The target is a DUF5405 family protein from Enterobacterales.

Target sequence: MRLDIDDRYAITRYKDDYVLNAITSGEHGEPRLAVLAIYQTRVELVSDLLNHATRRAGLADIPALIAETQRLAELCQRAFALPTL

Starting antibody Fv, numbered sequentially along each chain: VH: EVQLVESGGGLVQPGGSLRLSCAASGFTFSRRFMTWVRQAPGKGLEWIGYIIVINGDTYYASWAKSRSTISRDTSKNTVYLQMGSLRAEDMAVYYCARGHQGVPGYIDAWGQGTTVTVSS VL: AIRMTQSPSSFSASTGDRVTITCQASESIGDDLSWYQQKPGKAPKLLIYYADRLQSGVPSRFSGSGSGTDFTLTISSLQPEDFATYYCAQFDYGSSYRTVFGGGTKVEIK

Computed backbone of the complex, before any changes:
Amino acid sequence: MRLDIDDRYAITRYKDDYVLNAITSGEHGEPRLAVLAIYQTRVELVSDLLNHATRRAGLADIPALIAETQRLAELCQRAFALPTL
Amino acid sequence: EVQLVESGGGLVQPGGSLRLSCAASGFTFSRRFMTWVRQAPGKGLEWIGYIIVINGDTYYASWAKSRSTISRDTSKNTVYLQMGSLRAEDMAVYYCARGHQGVPGYIDAWGQGTTVTVSS
Amino acid sequence: AIRMTQSPSSFSASTGDRVTITCQASESIGDDLSWYQQKPGKAPKLLIYYADRLQSGVPSRFSGSGSGTDFTLTISSLQPEDFATYYCAQFDYGSSYRTVFGGGTKVEIK
């Protein structure tokens, strides 16, 4: 199962673990997943994704950083949303 | 506690090969990137390659790619480095090391190293 | 590929001195920079990750700063046990998963 967060990140599963992936391009422009990290829980994954994405964005502006963090958190919430949560 | 124990160093002939092992304990092996780094006498640190333990995918420095193989055995919590066509510049201490459990970007544990000597 | 240039290659300082070591990347690496300490005959040890985050158990006299291409490791008051070689390193995410080390900076006590 693959859950896309946005055009940069995807979440996959390996047994009981959550795998955070970067969505990248292969040699011929085909989409590929590059493993970034493996987590036991959703909370660990979301926390690191938010930190990774905001660091990579290079946002020095505090309001822009907050806005991007909120946007990504909402995308993660929708990706993991189930009636049984 | 976290332990990384390298073995398999020793004296090799030019043109020969090395086969190193790294036994890992004290953490969940499958969730980590593992790496090999070497250091020639009096020189700096030189990265060799990574292995993503969960799926076995490997990545190598350009200079190492044609003659190196990193592998793992998840049942033994062990990472291996095999390198052929050895030369004098391959004489070094070889370290096994562990990548951070979160998004990678740094090495958070190192073994003691094993020494490979390449004779004339 | 990204190149990491450390300076100086070595220097001498006295106990209590403020010590500054620099690391320059050949292109922007954001904050994907770590600092390592290596004492003679020992394996390296992580000091700083993400350019400015202090690893657990590392004394607070160590600090990191910088982003993009220029990075600094600072020791606010040099202690006898800080006598070591210091390395910066960058991990290149995305397509290559490479680590690039700087050439090292040896700190000697006068």
């Amino acid at each position: 199962m693959r859950l896309d967060i946005d055009d940069r990140y995807a979440i996959t599963r390996y047994k009981d673990d959550y795998v955070l992936n970067a969505i990248t391009s292969g040699e011929h422009g085909e989409p590929r997943l590059a493993v970034l990290a493996i987590y036991q829980t959703r909370v660990e994954l979301v926390s690191d994704l938010l930190n990774h994405a905001t660091r990579r964005a290079g946002l020095a502006d505090i309001p822009a950083l907050i806005a991007e963090t909120q946007r990504l958190a909402e995308l993660c919430q929708r990706a993991f949303a189930l009636p049984t949560l | 506690e976290v332990q990384l124990v390298e073995s398999g160093g020793g004296l090799v002939q030019p043109g020969g090969s090395l086969r190193l092992s790294c036994a890992a304990s004290g953490f969940t092996f499958s969730r980590r990137f593992m790496t090999w780094v070497r250091q020639a006498p009096g020189k700096g640190l030189e990265w060799i390659g990574y292995i993503i333990v969960i799926n076995g995918d490997t990545y190598y420095a350009s200079w190492a790619k044609s003659r190196s193989t990193i592998s793992r055995d998840t049942s033994k919590n062990t990472v291996y480095l095999q390198m052929g066509s050895l030369r004098a510049e391959d004489m070094a201490v070889y370290y096994c090391a562990r990548g951070h459990q979160g998004v990678p970007g740094y090495i958070d544990a190192w073994g003691q190293g094993t020494t490979v000597t390449v004779s004339s | 590929a990204i190149r990491m240039t450390q300076s100086p290659s070595s220097f001498s300082a006295s106990t209590g001195d403020r010590v500054t070591i620099t690391c320059q990347a050949s292109e922007s690496i954001g904050d994907d920079l770590s600092w390592y300490q290596q004492k003679p005959g020992k394996a390296p040890k992580l000091l700083i990750y993400y350019a400015d985050r202090l690893q657990s158990g590392v004394p607070s006299r160590f600090s990191g700063s910088g982003s993009g291409t220029d990075f600094t490791l600072t020791i606010s008051s040099l202690q006898p046990e800080d006598f070591a070689t210091y390395y910066c390193a960058q991990f290149d995410y995305g397509s290559s998963y490479r680590t690039v080390f700087g050439g090292g900076t040896k700190v000697e006590i006068k």

All structures and binding changes here are computational predictions, not measurements.

## Round 1: R31H+Y97W

Heavy-chain R31H replaces a CDR-H1 arginine that forms a salt bridge with target Asp17 and rests against Ile38 and Gln40. Light-chain Y97W replaces a CDR-L3 tyrosine that touches target Ala34 and Val35 and hydrogen-bonds to the Val35 backbone. On assessment, the binder is predicted to underperform the baseline, our starting design. No reliable pose emerges, but mostly neutral histidine is probably a poor partner for Asp17.

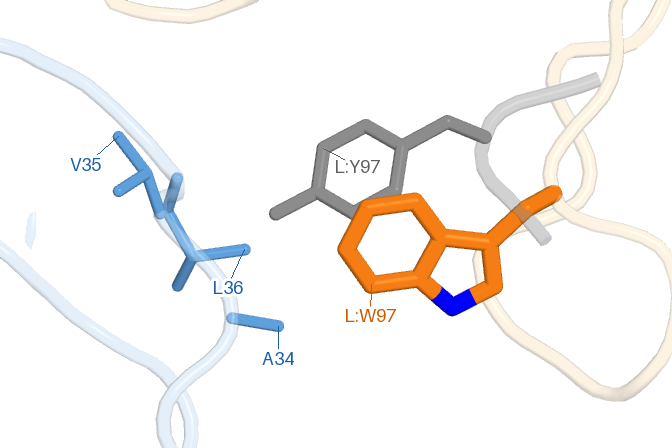
Light-chain Y97W laid onto the earlier pose near target Ala34, Val35 and Leu36, with the old side chain gray, the new one orange and the target blue. The close-ups each come from a single predicted structure, whose polar contacts are dashed; the discussion ignores those that don't recur across predictions.

## Round 2: R31F+Y50H+Y97R

Heavy-chain R31F and light-chain Y97R revisit those positions, while light-chain Y50H changes a CDR-L2 tyrosine lying against target Arg55. The model says the interface becomes much weaker. The pose is again uncertain. Phenylalanine cannot form a salt bridge, though any of the mutations could contribute.

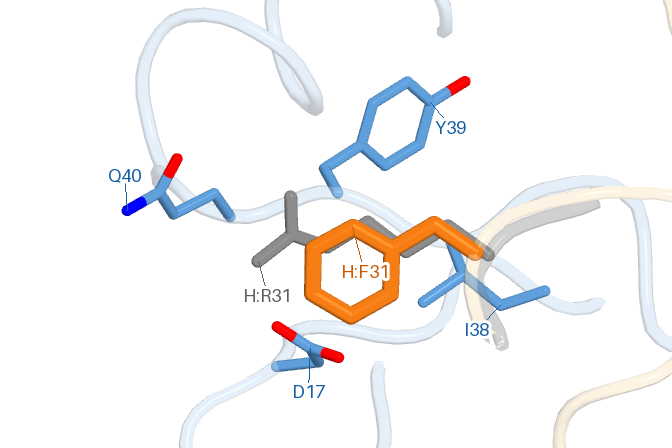
Heavy-chain R31F laid onto the earlier pose near target Asp17, Ile38 and Gln40.

## Round 3: R31K+F33M

Heavy-chain R31K+F33M alters the partner of target Asp17 and a CDR-H1 ring that contacts target Val35. There is reason to expect weaker binding. Without a dependable pose, we cannot tell whether lysine's shorter reach or the missing ring matters more. The starting design remains the baseline.

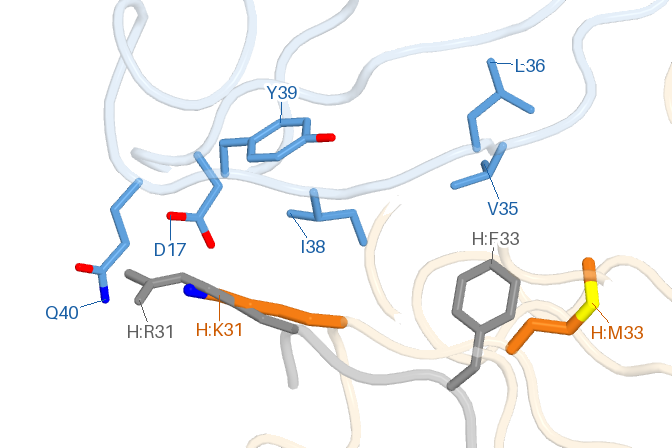
Heavy-chain R31K+F33M near target Asp17, Val35 and Ile38.

## Round 4: I54L+D57E

Heavy-chain I54L+D57E falls in CDR-H2, where Ile54 touches target Tyr14 and Ile38, and Asp57 has no lasting contact. This binder is predicted to outperform the baseline, and both mutations carry forward.

Leu54 keeps the same partners, and Glu57 gains none. Farther away, light-chain Asp31 and Asp52 form salt bridges with target Arg56, and light-chain Arg53 hydrogen-bonds to the target Arg55 backbone. A small shift in pose may explain the gain.

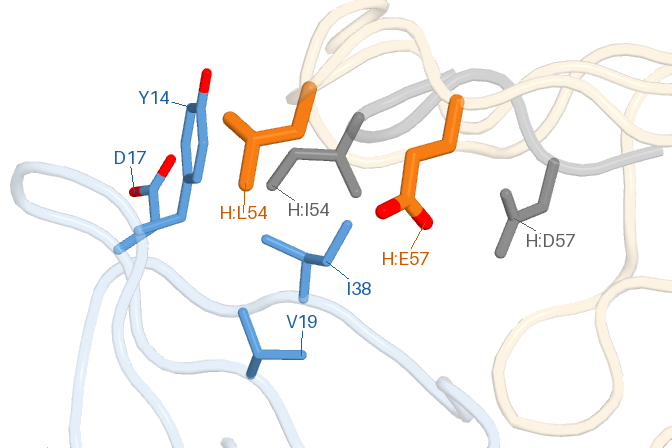
Heavy-chain I54L+D57E near target Tyr14, Val19 and Ile38.

## Round 5: G99H

Heavy-chain G99H adds a side chain at a CDR-H3 position with no steady hold on the target. The model says it strengthens the interface, so it joins the baseline.

His99 makes no steady contact either, but heavy-chain Val103 gains packing against target Leu36 and His52. Light-chain Arg53 loses both its hydrogen bond and its repulsive proximity to target Arg56. Replacing a flexible glycine may help by settling the loop.

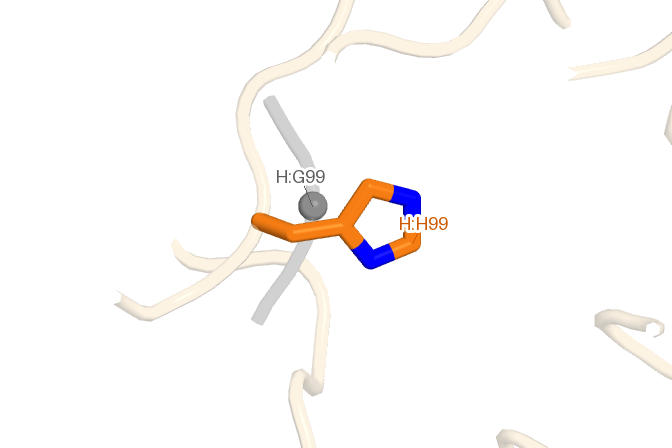
Heavy-chain G99H, with no target residue close enough to draw.

## Round 6: N55R+V103R

Heavy-chain N55R+V103R changes Asn55, which touches target Tyr14, and Val103, which packs against target Leu36 and His52 and makes backbone hydrogen bonds to Asp48 and Arg55. We can expect far weaker binding.

Heavy-chain Arg55 still touches Tyr14. Arg103 hydrogen-bonds to His52 but gives up Leu36 and the backbone bonds, and sits near Arg55 and Arg56 on the target helix. Charge repulsion is a likely cost.

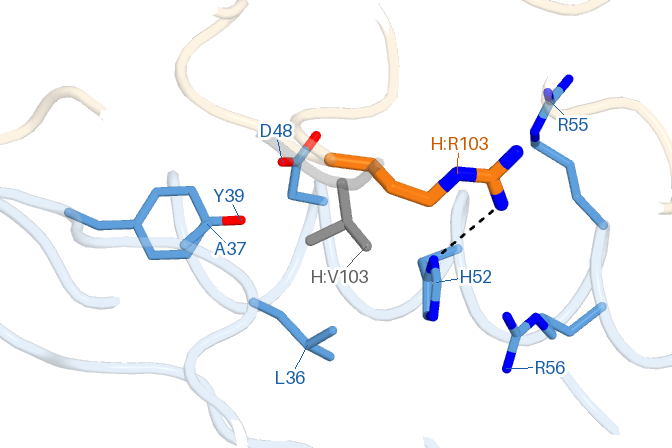
Heavy-chain V103R near target Leu36, His52, Arg55 and Arg56.

## Round 7: N55S

Heavy-chain N55S shortens the asparagine beside target Tyr14. The binder is predicted to perform like the baseline, which stays unchanged. Serine still reaches Tyr14, and light-chain Asp31 adds packing against target Arg55. The asparagine's amide appears dispensable.

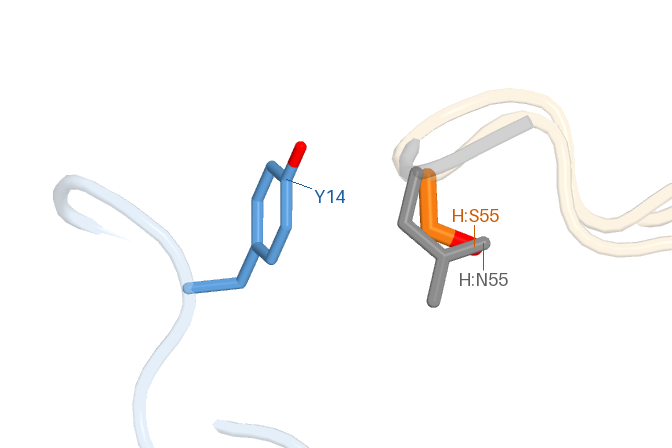
Heavy-chain N55S beside target Tyr14.

## Round 8: L54F+G94F+Y97P

Heavy-chain L54F enlarges the residue on target Tyr14 and Ile38. In CDR-L3, light-chain G94F+Y97P replaces a glycine without steady contacts and a tyrosine that now touches target Ala34 and bonds to its backbone. The model says the interface strengthens, and all three mutations enter the baseline.

Phe54 extends its packing to target Val19 and Val35 and adds a backbone hydrogen bond to Tyr14. Phe94 reaches target Ala22 and Thr24, while Pro97 has no steady partner. Broader nonpolar coverage of the target's strands probably outweighs the lost tyrosine contacts.

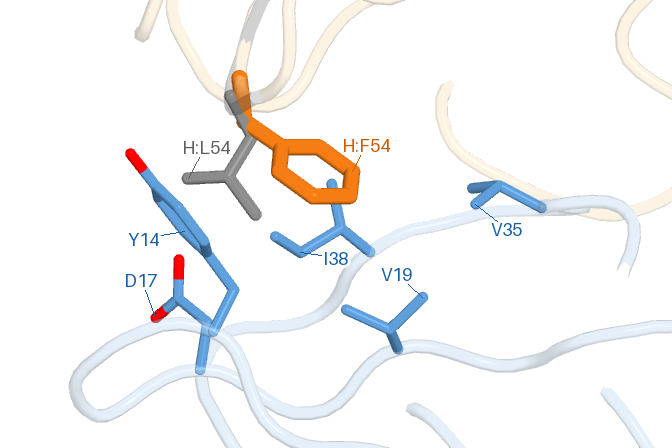
Heavy-chain L54F among target Tyr14, Val19, Val35 and Ile38.

## Round 9: I52R+P104R+G105S

Heavy-chain I52R+P104R+G105S changes CDR-H2 Ile52, which rests on target Val35, and two CDR-H3 residues. Pro104 grazes target His52 and Arg55, and Gly105 has no regular partner. Binding is expected to be much weaker.

Arg52 hydrogen-bonds to the target backbone at Val35 and Leu36, Ser105 finds no partner, and Arg104 lies against the like-charged target Arg55. Heavy-chain Phe33 loses Val35, light-chain Tyr50 loses Arg55, and light-chain Tyr93 loses Leu36. Repulsion and disturbed packing seem to outweigh the new bonds, including a salt bridge from light-chain Asp32 to Arg55.

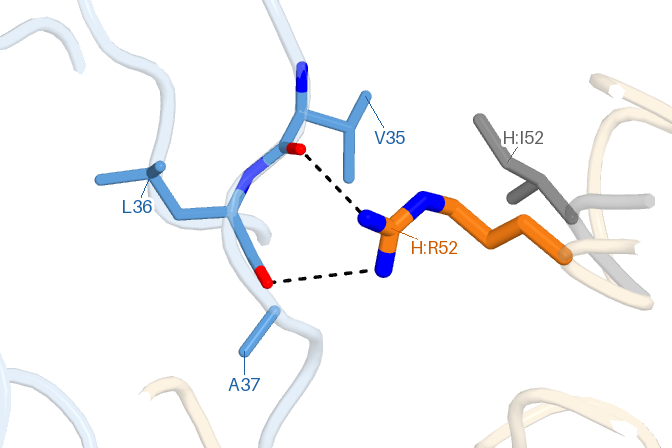
Heavy-chain I52R near target Val35, Leu36 and Ala37.

## Round 10: I52R

Heavy-chain I52R now comes alone, replacing the isoleucine on target Val35. The binder is predicted to fall short of the baseline. Arginine still touches Val35, but heavy-chain Gln101 loses its hydrogen bond to the target Ile38 backbone. A long, charged side chain probably suits this nonpolar spot less than a compact, branched one.

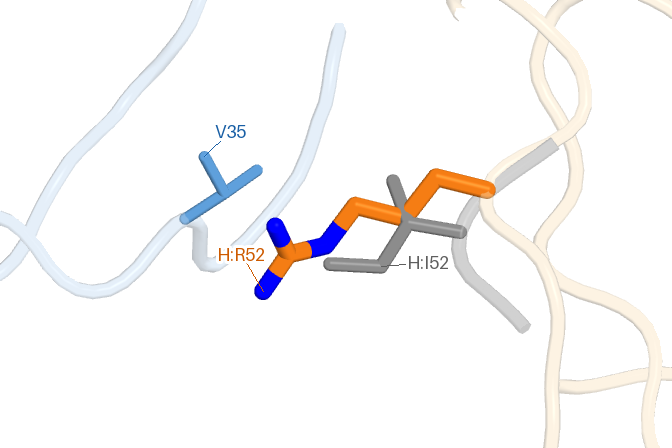
Heavy-chain I52R beside target Val35.

## Round 11: I52R+F54L

Heavy-chain I52R+F54L combines that mutation with removal of the ring spanning target Tyr14, Val19, Val35 and Ile38. The model says the interface weakens greatly. Arg52 stays on Val35, while Leu54 keeps only its packing on Tyr14 and Ile38. The predicted drop exceeds that of I52R alone, suggesting that Phe54 matters in its own right.

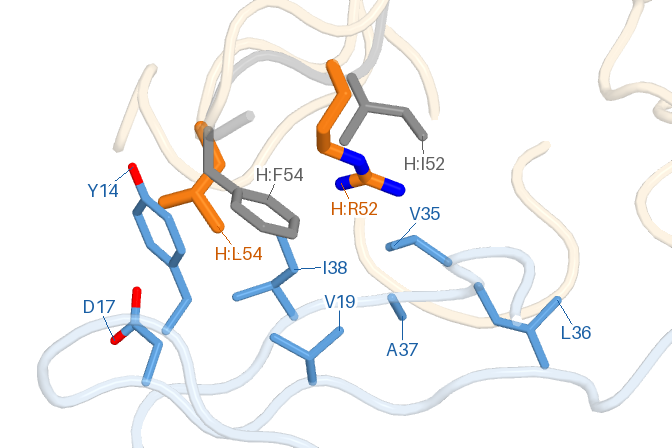
Heavy-chain I52R+F54L near target Tyr14, Val19, Val35 and Ile38.

## Round 12: I52R+P104R

Heavy-chain I52R+P104R changes the isoleucine on target Val35 and the proline skimming target His52 and Arg55. There is reason to expect weaker binding.

Arg52 bonds to the Val35 backbone, Arg104 again meets target Arg55, and light-chain Tyr50 loses its hold there. Since I52R alone is also unfavorable, the cost of P104R is unclear. The steeper drop in round 9 hints that G105S hurts in this combination.

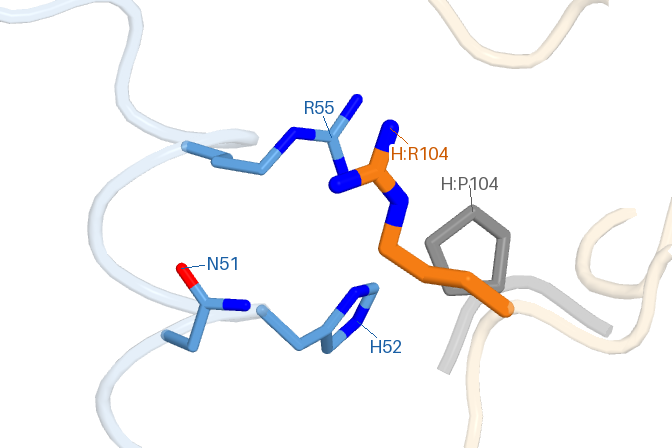
Heavy-chain P104R near target Asn51, His52 and Arg55.

## Round 13: V103L

Heavy-chain V103L lengthens the side chain on target Leu36 and His52. The binder is predicted to match the baseline, which is retained. Leucine keeps both contacts and adds packing on target Asp48, preserving the backbone bond to Asp48 but losing the one to Arg55. Either aliphatic residue seems to fit.

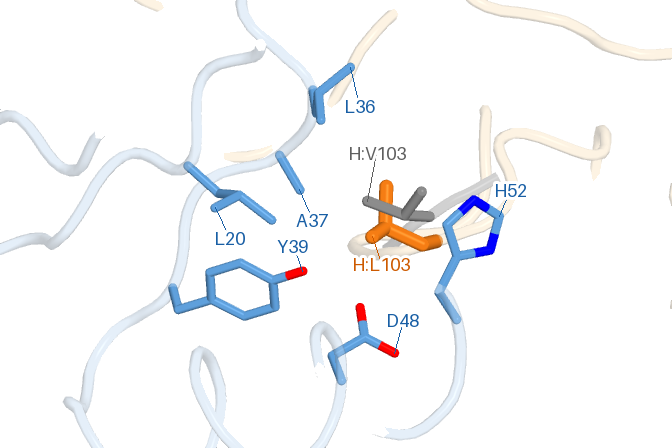
Heavy-chain V103L near target Leu36, Asp48 and His52.

## Round 14: F54Y

Heavy-chain F54Y adds a hydroxyl to the ring on target Tyr14, Val19, Val35 and Ile38. The model says this weakens the interface. Tyrosine loses Val19 and the backbone bond to Tyr14, and heavy-chain Phe33 slips off target Leu36. The polar tip may keep the ring from seating in this hydrophobic patch.

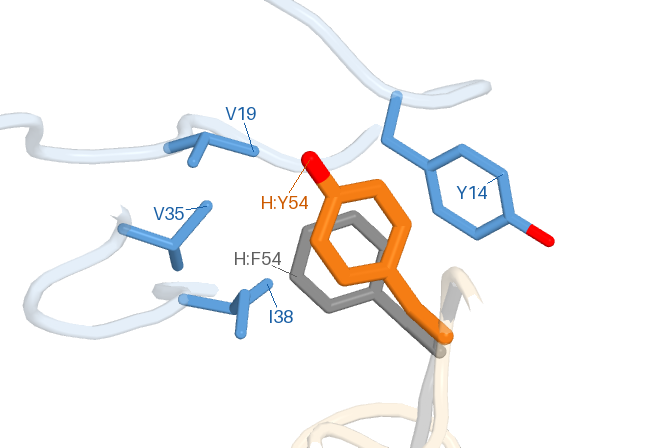
Heavy-chain F54Y among target Tyr14, Val19, Val35 and Ile38.

## Round 15: V53I+F54L+P104R

Heavy-chain V53I+F54L+P104R changes a valine without steady contacts, the same ring, and the proline near target His52 and Arg55. We can expect weaker binding. Ile53 gains no partner, Leu54 misses target Val19 and Val35, and Arg104 crowds target Arg55. Reduced packing and repulsion are both plausible causes.

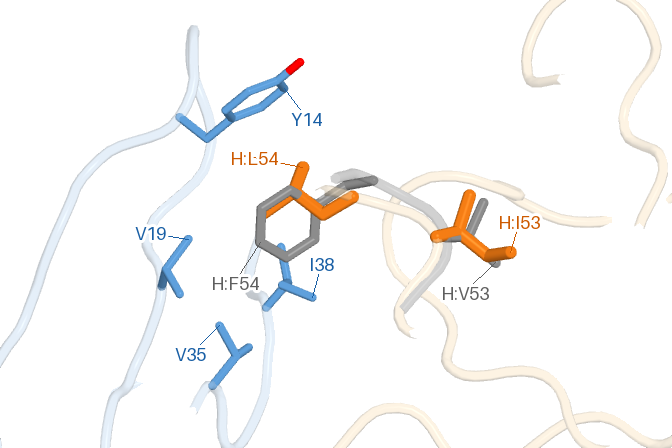
Heavy-chain V53I+F54L near target Tyr14, Val19, Val35 and Ile38.

## Round 16: F54H+F94H

Heavy-chain F54H replaces the ring on the target's Tyr14 patch, and light-chain F94H the ring on target Ala22 and Thr24. The binder is predicted to underperform the baseline.

His54 keeps Tyr14, with its backbone bond, and Ile38, but loses both valines. His94 leaves its strand partners for target Arg56. Smaller, more polar rings probably cover these surfaces less well.

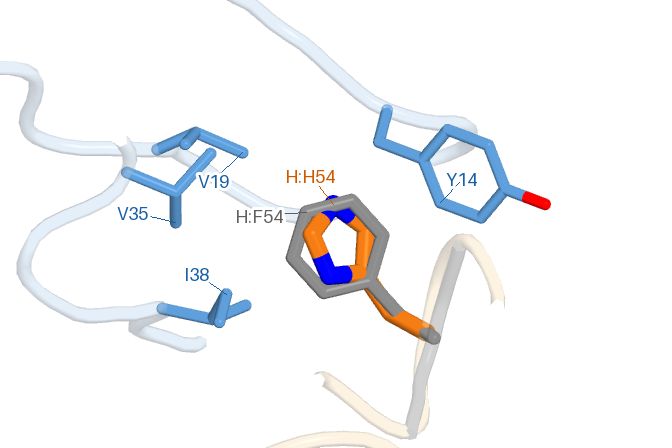
Heavy-chain F54H among target Tyr14, Val19, Val35 and Ile38.

## Round 17: F33P+P104F

Heavy-chain F33P+P104F exchanges the ring on target Val35 and Leu36 with the proline near target His52 and Arg55. The model says the interface weakens sharply.

Pro33 holds no steady contact, while Phe104 packs against His52. That contact and a new salt bridge from heavy-chain Glu57 to target Arg32 apparently cannot offset the lost packing, and moving prolines may also distort the loops.

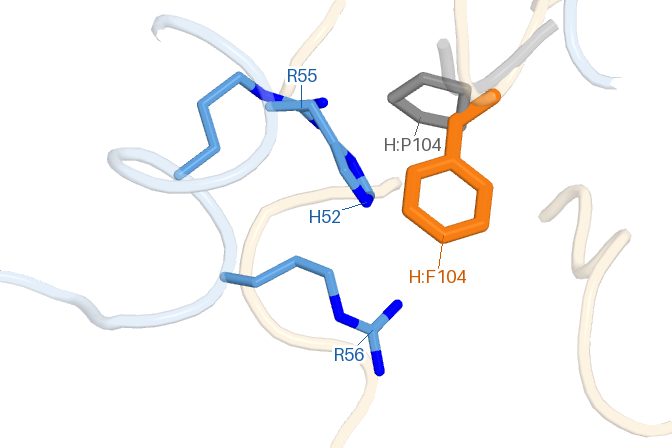
Heavy-chain P104F near target His52, Arg55 and Arg56.

## Round 18: G102P+Y93H

Heavy-chain G102P changes a CDR-H3 glycine that brushes target Leu36, Ala37, Tyr39 and Asp48. Light-chain Y93H replaces a CDR-L3 tyrosine on target Leu36. There is reason to expect weaker binding.

Both positions lose Leu36, and heavy-chain Val103 loses target His52 and its backbone bond to Asp48. Proline may force an unsuitable turn, though the lost tyrosine could matter as much.

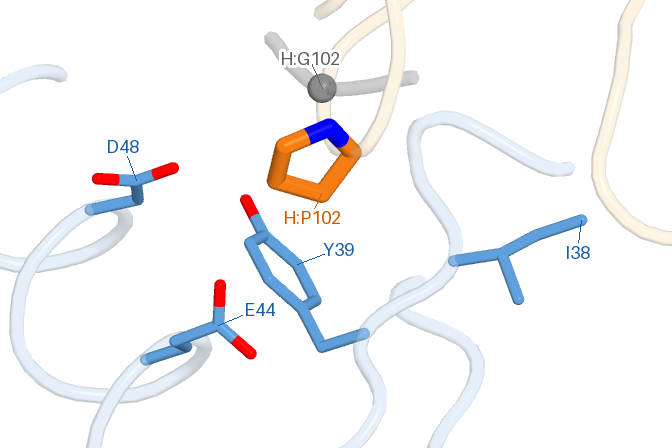
Heavy-chain G102P near target Ile38, Tyr39 and Asp48, with the old binder laid onto the new pose.

## What the predictions favor

The best design comes from round 8 and carries heavy-chain I54F+D57E+G99H and light-chain G94F+Y97P. It is predicted to bind far better than the start, with moderate confidence in the modelled interface.

Final sequence: VH: EVQLVESGGGLVQPGGSLRLSCAASGFTFSRRFMTWVRQAPGKGLEWIGYIIVFNGETYYASWAKSRSTISRDTSKNTVYLQMGSLRAEDMAVYYCARHHQGVPGYIDAWGQGTTVTVSS VL: AIRMTQSPSSFSASTGDRVTITCQASESIGDDLSWYQQKPGKAPKLLIYYADRLQSGVPSRFSGSGSGTDFTLTISSLQPEDFATYYCAQFDYFSSPRTVFGGGTKVEIK

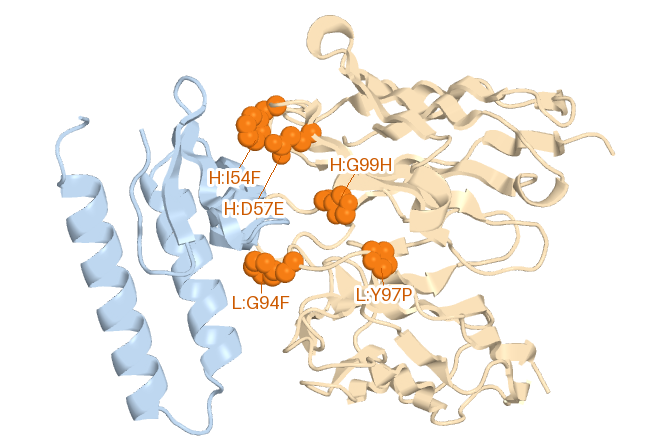
The final complex, with the target pale blue, the binder pale orange and side chains that differ from the start as orange spheres.

On the target's strands, the predictions favor hydrophobic coverage. Heavy-chain position 54 does best with phenylalanine, the only residue tried that reaches target Val19. Heavy-chain Phe33 and Ile52 and light-chain Tyr93 together cover target Val35 and Leu36, and light-chain Phe94 covers Ala22 and Thr24. Polar anchors come from heavy-chain Arg31, paired with target Asp17, and Gln101, bonded to the target Ile38 backbone.

At the target helix, they favor valine or leucine at heavy-chain 103, with light-chain Asp31 and Tyr50 meeting target Arg55. Behind these contacts, heavy-chain histidine is preferred to glycine at 99.

They disfavor arginine at heavy-chain 52 and polar rings at 54. More tentatively, since these changes come only in combination, avoid positive charge near target Arg55 and Arg56, proline at heavy-chain 33 or 102, and replacement of heavy-chain Arg31.